How can an antibody grip a surface where greasy strand residues lie among charged side chains, next to a glycine-rich tail that offers little but backbone? That is the problem posed by this site on the bacterial thiamine biosynthesis protein ThiS, here faced by a ranked series of antibody Fv variants. All structures are computed, and the effect of each replacement is inferred from a prediction of the interface, not measured.

The target sequence is: MQITVNGEKREVRPGTTVAGLLKELGIDYRYMALERNRIIVPKQEYEKVVLQEGDEIEVVRFVGGG

The starting design, numbered sequentially along each chain, is: VH: QVQLVQSGAEVKKPGSSVKVSCKASGGSGRDLAANWVRQAPGQGLEWMGGIILVYDTVNYAQKFQGRVTITADKSTSTAYMELSSLRSEDTAVYYCARQFATGLPLDDGELVWGQGTTVTVSS VL: QSVLTQPPSASGTPGQRVTISCSGSSSNIGYEYVNWYQQLPGTAPKLLIYDDNKRYSGVPDRFSGSKSGTSASLAISGLQSEDEADYYCAAWDDSLNSEVFGGGIKLTVL

Co-folded model of the target and the binder:
Amino acid sequence: MQITVNGEKREVRPGTTVAGLLKELGIDYRYMALERNRIIVPKQEYEKVVLQEGDEIEVVRFVGGG
Amino acid sequence: QVQLVQSGAEVKKPGSSVKVSCKASGGSGRDLAANWVRQAPGQGLEWMGGIILVYDTVNYAQKFQGRVTITADKSTSTAYMELSSLRSEDTAVYYCARQFATGLPLDDGELVWGQGTTVTVSS
Amino acid sequence: QSVLTQPPSASGTPGQRVTISCSGSSSNIGYEYVNWYQQLPGTAPKLLIYDDNKRYSGVPDRFSGSKSGTSASLAISGLQSEDEADYYCAAWDDSLNSEVFGGGIKLTVL
């Protein structure tokens, strides 16, 4: 199935979670925020939220702070 | 191309409060975080606290707990820091340091410092 | 006392390489990313290095950051007179739940 990550199209397996996507991207999520379809996904929901066809994912990084 | 403009210098008496503002303009990036760092005359940088806007979380340095309040107004792109119960050792330059996303590559963040606000506490 | 330890000063001559150190602990540098800031006289600090070793936009490649264990280093190669400034390391500290800075190091270019 196809999603968009930061404006670029990407194929993921059906059933992939937000956490699974971040693992595929090799992203250290200590210093980031993620929106799915313009809504912030809380980090405690990363393992629970299953991506859907056509999802628009925006990942932003920040420096410092915890 | 974000510019930060902080409120003007203030002279305060001990025991009073000061509220410093930090307004962002000129950018299209997403407002992510605002941190407040002070520098006493001839001294180093000291973190006071910060707000992470995307999560609505605020952290304060233990030294300032109970005296500092950090807020933001997203509609005006302005962050605020209020320090109460002022003492002479609070005389310093107060900086805001803010982060904005440019909305593009994952590692591309923008971190900008304001010009600083001088607060002088004297009787 | 600053939580991160830096020497108070360093010096070098134009064209040389200088290394500026920063010492921390497992609750900060040993676990969290290190940032480096430059503060020119009379100005606000600016970000040089983030995430231990990544150069911020517009920072010349003669600036580099590295980390080993609980210590971090900023290296400046091809030293120029404009590099004369105060340099601060910074990191999040998990035990203090705070951002912590080094005491700053005054770099003089002779």

What happens when VL takes Y to G at position 31 and Y to L at position 33, both in CDR-L1?

Computed binding stays about level, so the starting design stands. VL G31 loses the packing against target R30 but keeps the backbone hydrogen bond. VL L33 gives up a hydrogen bond to target D28, yet still rests on target Y31 and adds a backbone bond to it. Backbone contacts may make these rings dispensable.

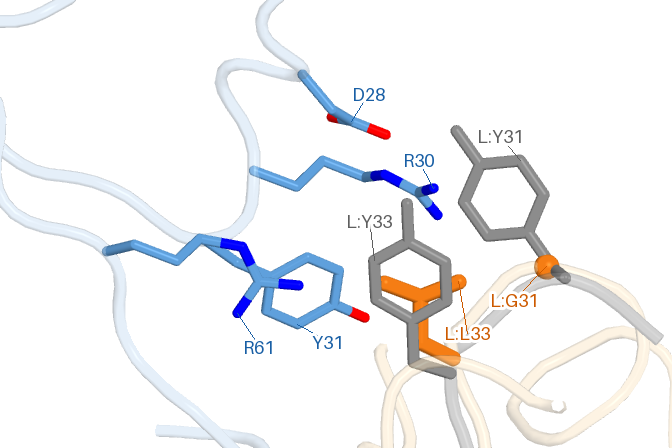
VL Y to G at position 31 and Y to L at position 33, with old side chains gray, new ones orange, and target D28, R30 and Y31 blue. Each close-up shows one of several predicted models, with close polar atoms joined by dashes; the text goes by what most predictions agree on, which may be fewer bonds.

How does I to K at position 52 of VH, in CDR-H2, fare?

Computed binding goes up, and the replacement is carried forward. Like isoleucine, lysine lies against target F62, but it also hydrogen-bonds to the backbone of target G65. A hydrocarbon stem with a polar tip plausibly suits the junction of ring and tail.

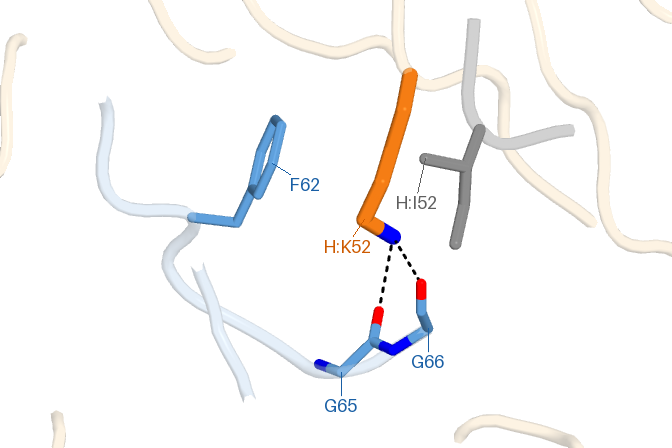
VH I to K at position 52, beside target F62, G65 and G66.

What comes of pairing Y to E at position 55 with G to W at position 109, both in VH?

The pair raises computed binding and joins the best design so far. In CDR-H2, VH Y55 bonds to the backbone of target M32 and covers target A33, I40 and F62, all of which glutamate only grazes. In CDR-H3, tryptophan lies across target R61 and V63, where glycine has no lasting contact. VH L106 also gains packing, while a few other contacts lapse, including the bond from VH K52 to target G65. The new ring may outweigh the losses, but neither replacement is tested alone.

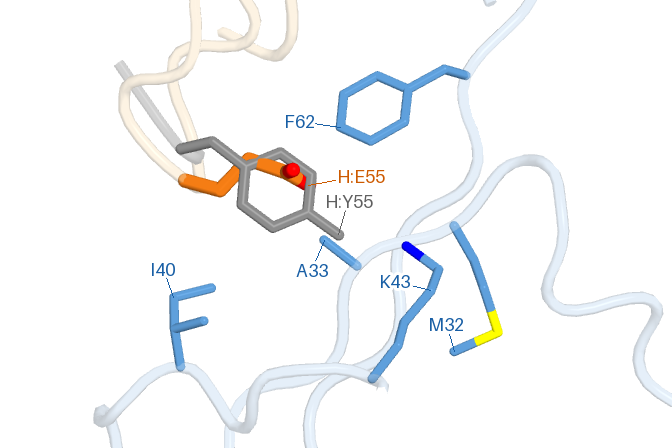
VH Y to E at position 55, near target M32, A33, I40 and F62.

Suppose VH now takes V to I at position 54 and W to F at position 109. What follows?

There is little change in computed binding, and neither is kept. VH I54 stays on target V60 and trades target A33 for E35 and I40. VH F109 holds target V63 without reaching R61, and VH L111 returns to V63. A smaller ring seems adequate, at least in this combination.

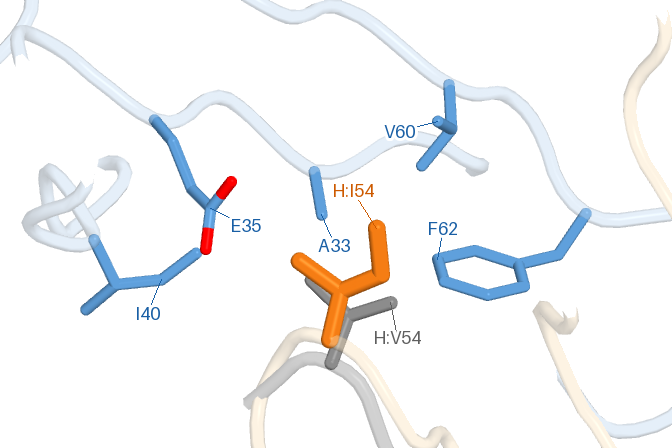
VH V to I at position 54, with target A33, E35, I40 and V60.

What does A to K at position 101 of VH, in CDR-H3, do?

It sends computed binding up, making this the best design so far. Alanine has no stable contact, whereas lysine reaches target V60, and VH R30 gains a salt bridge to target E58. The long chain probably helps cover the valine while placing its charge near acidic surface.

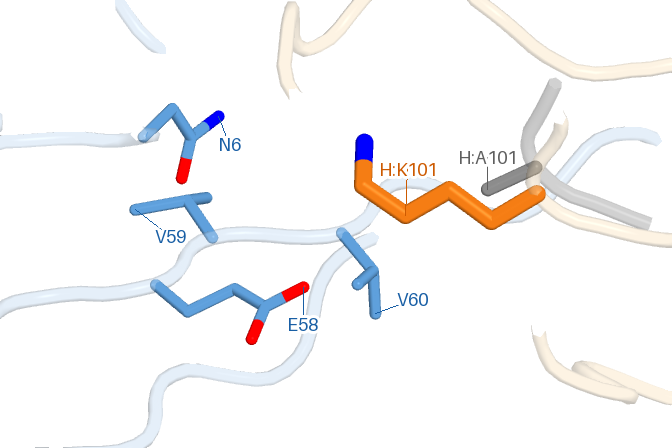
VH A to K at position 101, near target E58, V59 and V60.

And a charge reversal in CDR-L1, E to R at position 32 of VL?

Computed binding holds steady, and glutamate stays. Its salt bridge to target R30 gives way to neighboring positive charges, and its hydrogen bond to target Y31 becomes packing. Meanwhile VL K54 no longer sits near the like charge of target R61, which might offset the cost.

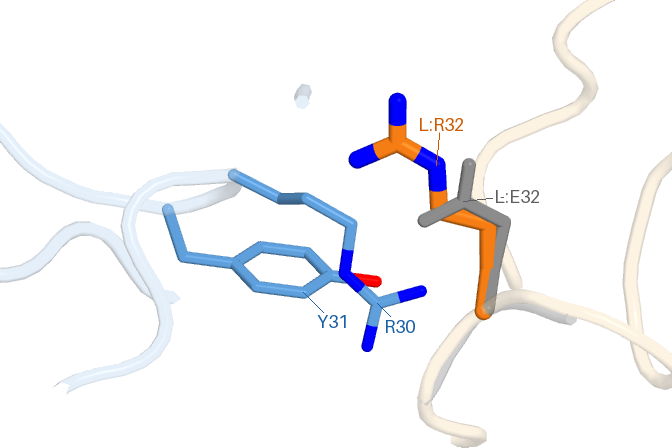
VL E to R at position 32, beside target R30 and Y31.

How does the design respond to L to D at position 32 and Q to F at position 99, both in VH?

Computed binding goes down, so the pair is dropped. In CDR-H1, leucine rests on target V60, which aspartate merely brushes. In CDR-H3, phenylalanine touches target V60, F62 and V63 but cannot make glutamine's hydrogen bonds to the backbone of target R61 and V63. VH V54 and L106 also lose packing. Either charge beside a greasy patch or unpartnered backbone could be responsible.

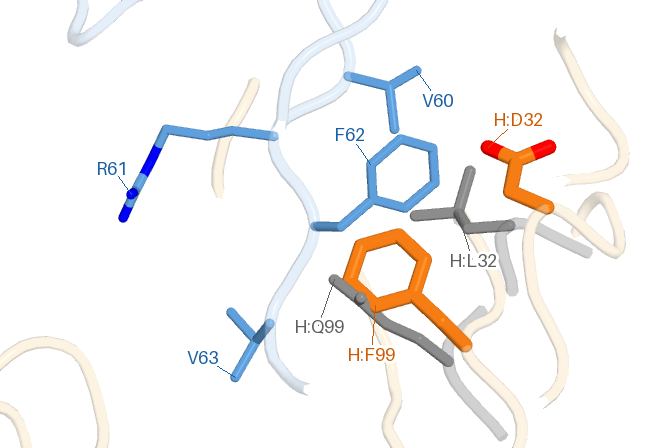
VH L to D at position 32 and Q to F at position 99, with target V60 through V63.

What about L to I at position 104 with L to G at position 106, in CDR-H3 of VH?

Computed binding falls, and both leucines remain. VH I104 loses the backbone hydrogen bond to target N6, and glycine abandons the contacts of VH L106 with target I27, V59, V60 and R61. VH K101 and W109 lose packing too. Emptying that largely hydrophobic niche is the likelier cause, though the replacements are not separated.

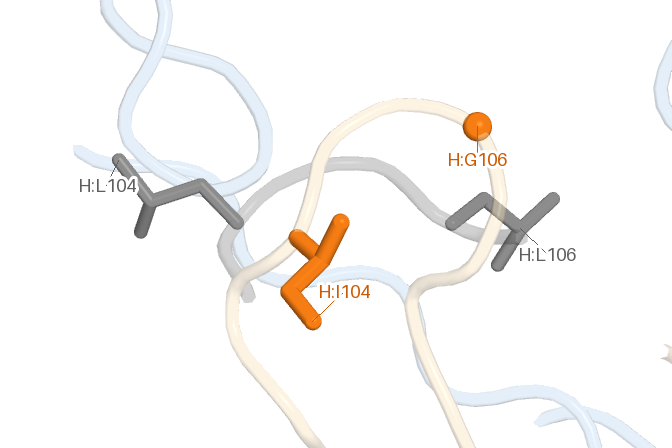
VH L to I at position 104 and L to G at position 106, with the old binder overlaid on the new pose and no target residue near enough to draw.

Where does W to L at position 92 of VL, in CDR-L3, lead?

It leaves computed binding about the same and is not adopted. Tryptophan covers target G65 and G66, and leucine only G66, which VH W47 now also touches. The tail apparently accepts support from either chain.

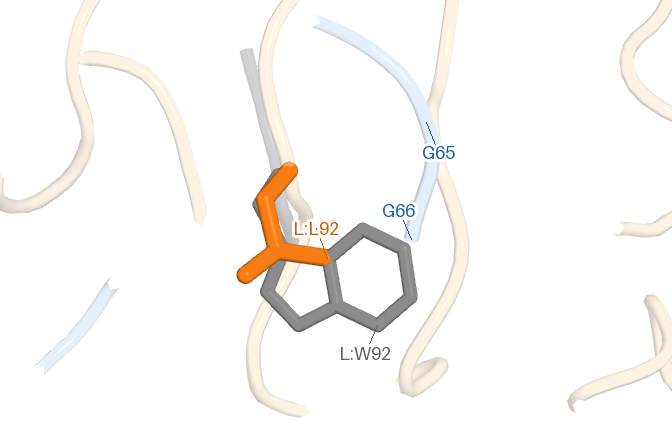
VL W to L at position 92, beside target G65 and G66.

What is the effect of Y to F at position 50, in the VL framework?

Computed binding hardly moves, and tyrosine is retained. Both rings sit against target V63, suggesting that the hydroxyl adds little.

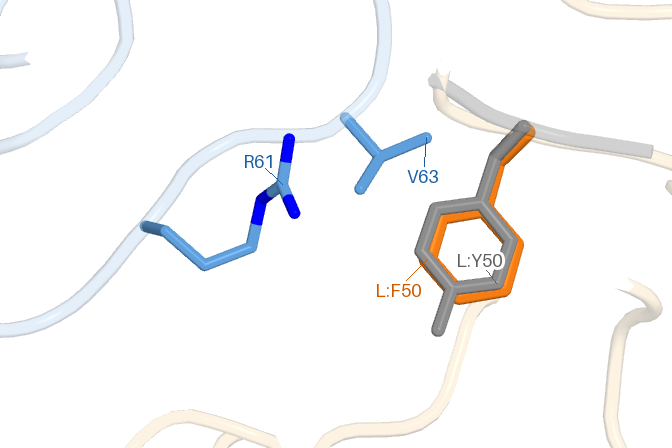
VL Y to F at position 50, with target R61 and V63.

What if W to V at position 109 of VH accompanies Y to G at position 31 of VL?

Down goes computed binding, and the design is set aside. VH V109 keeps target V63 but loses R61, while VL G31 keeps only its backbone bond to target R30. Packing around target G65 also thins. The same glycine is tolerated in an earlier pair, so suspicion falls on valine. Since VH F109 also misses target R61, size or aromatic character may matter more than that contact.

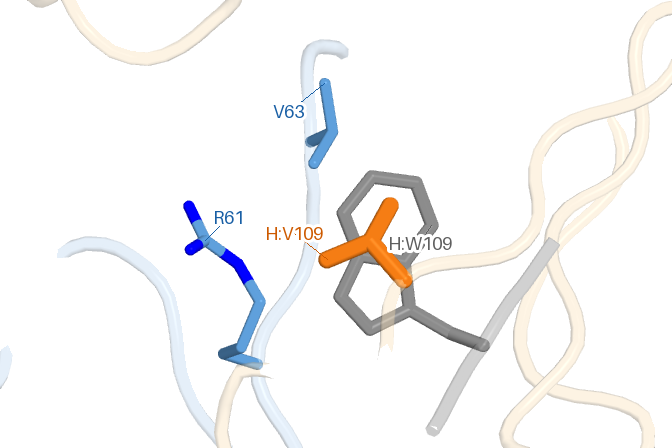
VH W to V at position 109, near target R61 and V63.

How does L to P at position 104 of VH compare?

Computed binding is essentially unchanged, so leucine stays. Proline preserves the backbone hydrogen bond to target N6, which suggests that backbone placement counts for more here than the side chain.

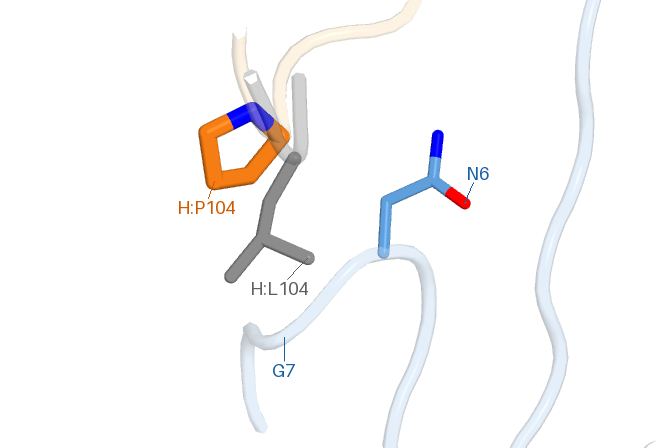
VH L to P at position 104, beside target N6 and G7.

What results from Y to V at position 33 of VL?

With computed binding about level, the best design so far stands. Valine, like tyrosine, rests against target Y31 and makes a backbone hydrogen bond to it. As with leucine earlier, the ring appears unnecessary.

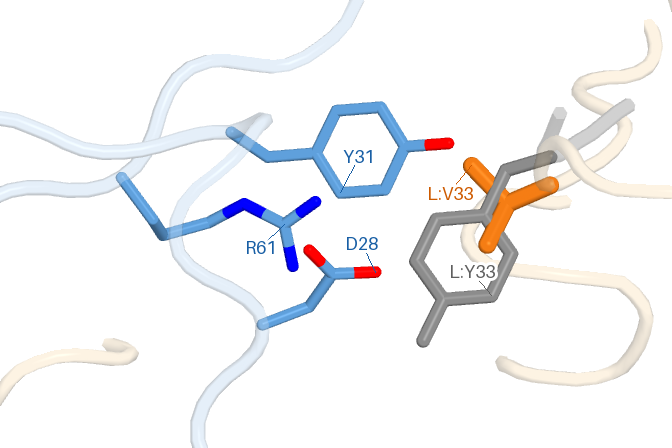
VL Y to V at position 33, with target D28, Y31 and R61.

What happens when VH takes L to W at position 32 and W to L at position 109?

Computed binding goes down sharply, and neither is kept. VH W32 still meets target V60, while VH L109 holds target R61 but loses V63. VH L106 comes away from target V60 and R61. Bulk at position 32 may disturb neighboring packing, and leucine may poorly replace a ring at 109, but their shares are unknown.

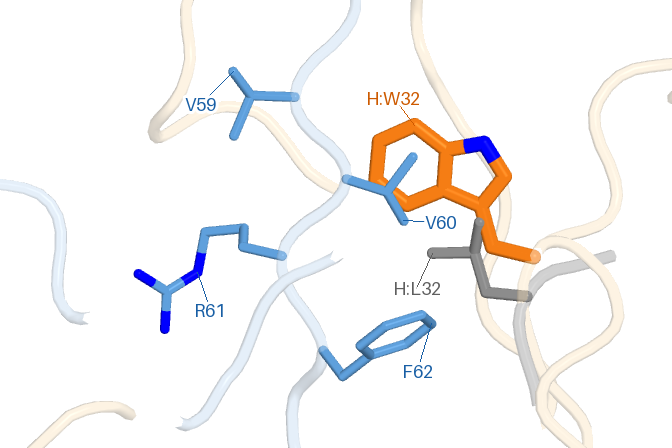
VH L to W at position 32, near target V59 through F62.

How do K to S at position 101 of VH and E to Q at position 99 of VL fare together?

The drop in computed binding is large, and both are discarded. Serine lacks lysine's contact with target V60. In CDR-L3, glutamate lies along target G64 and G65 and bonds to the G65 backbone, whereas glutamine only skims G64. The bond from VH L104 to target N6 also disappears. Loosening strand and tail together may explain the size of the fall.

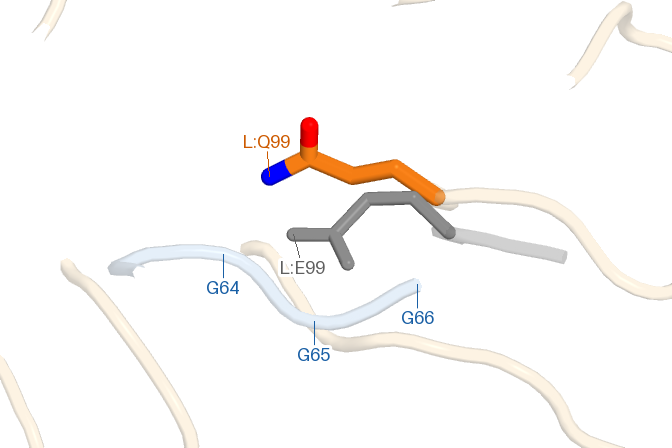
VL E to Q at position 99, beside target G64, G65 and G66.

The best design overall carries four VH replacements: I to K at position 52, Y to E at position 55, A to K at position 101 and G to W at position 109. Its computed binding is far above that of the start, and its interface is predicted with confidence.

Its sequence is: VH: QVQLVQSGAEVKKPGSSVKVSCKASGGSGRDLAANWVRQAPGQGLEWMGGIKLVEDTVNYAQKFQGRVTITADKSTSTAYMELSSLRSEDTAVYYCARQFKTGLPLDDWELVWGQGTTVTVSS VL: QSVLTQPPSASGTPGQRVTISCSGSSSNIGYEYVNWYQQLPGTAPKLLIYDDNKRYSGVPDRFSGSKSGTSASLAISGLQSEDEADYYCAAWDDSLNSEVFGGGIKLTVL

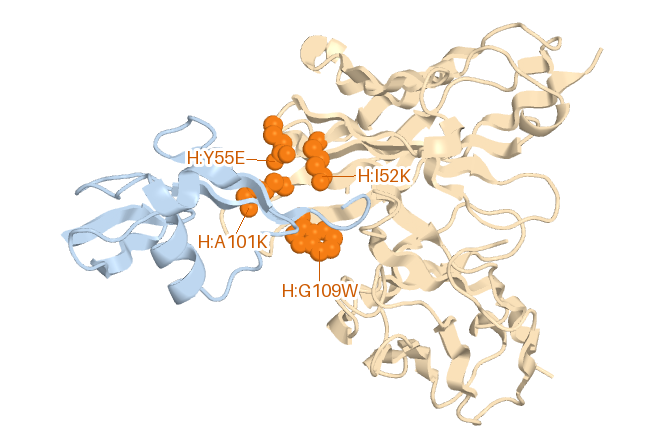
The whole final complex, with the target pale blue, the binder pale orange and side chains that differ from the start as orange spheres.

The predictions favor a binder that covers the target from V59 to V63 while partnering its backbone. That means moderate-sized hydrophobic side chains at VH 32 and 106, an aromatic ring at VH 109 and a hydrogen-bonding glutamine at VH 99, with glutamate at VL 99 holding the glycine tail, all inferred from paired replacements. The most direct evidence supports lysines at VH 52, spanning target F62 and the tail, and at VH 101, over target V60.

VL 31, 32, 33, 50 and 92 appear more forgiving. What the predictions disfavor are combinations that put aspartate or great bulk at VH 32, shrink VH 101 or 106, remove the ring at VH 109, or give up the hydrogen bonds that position 99 of either chain makes to the target backbone.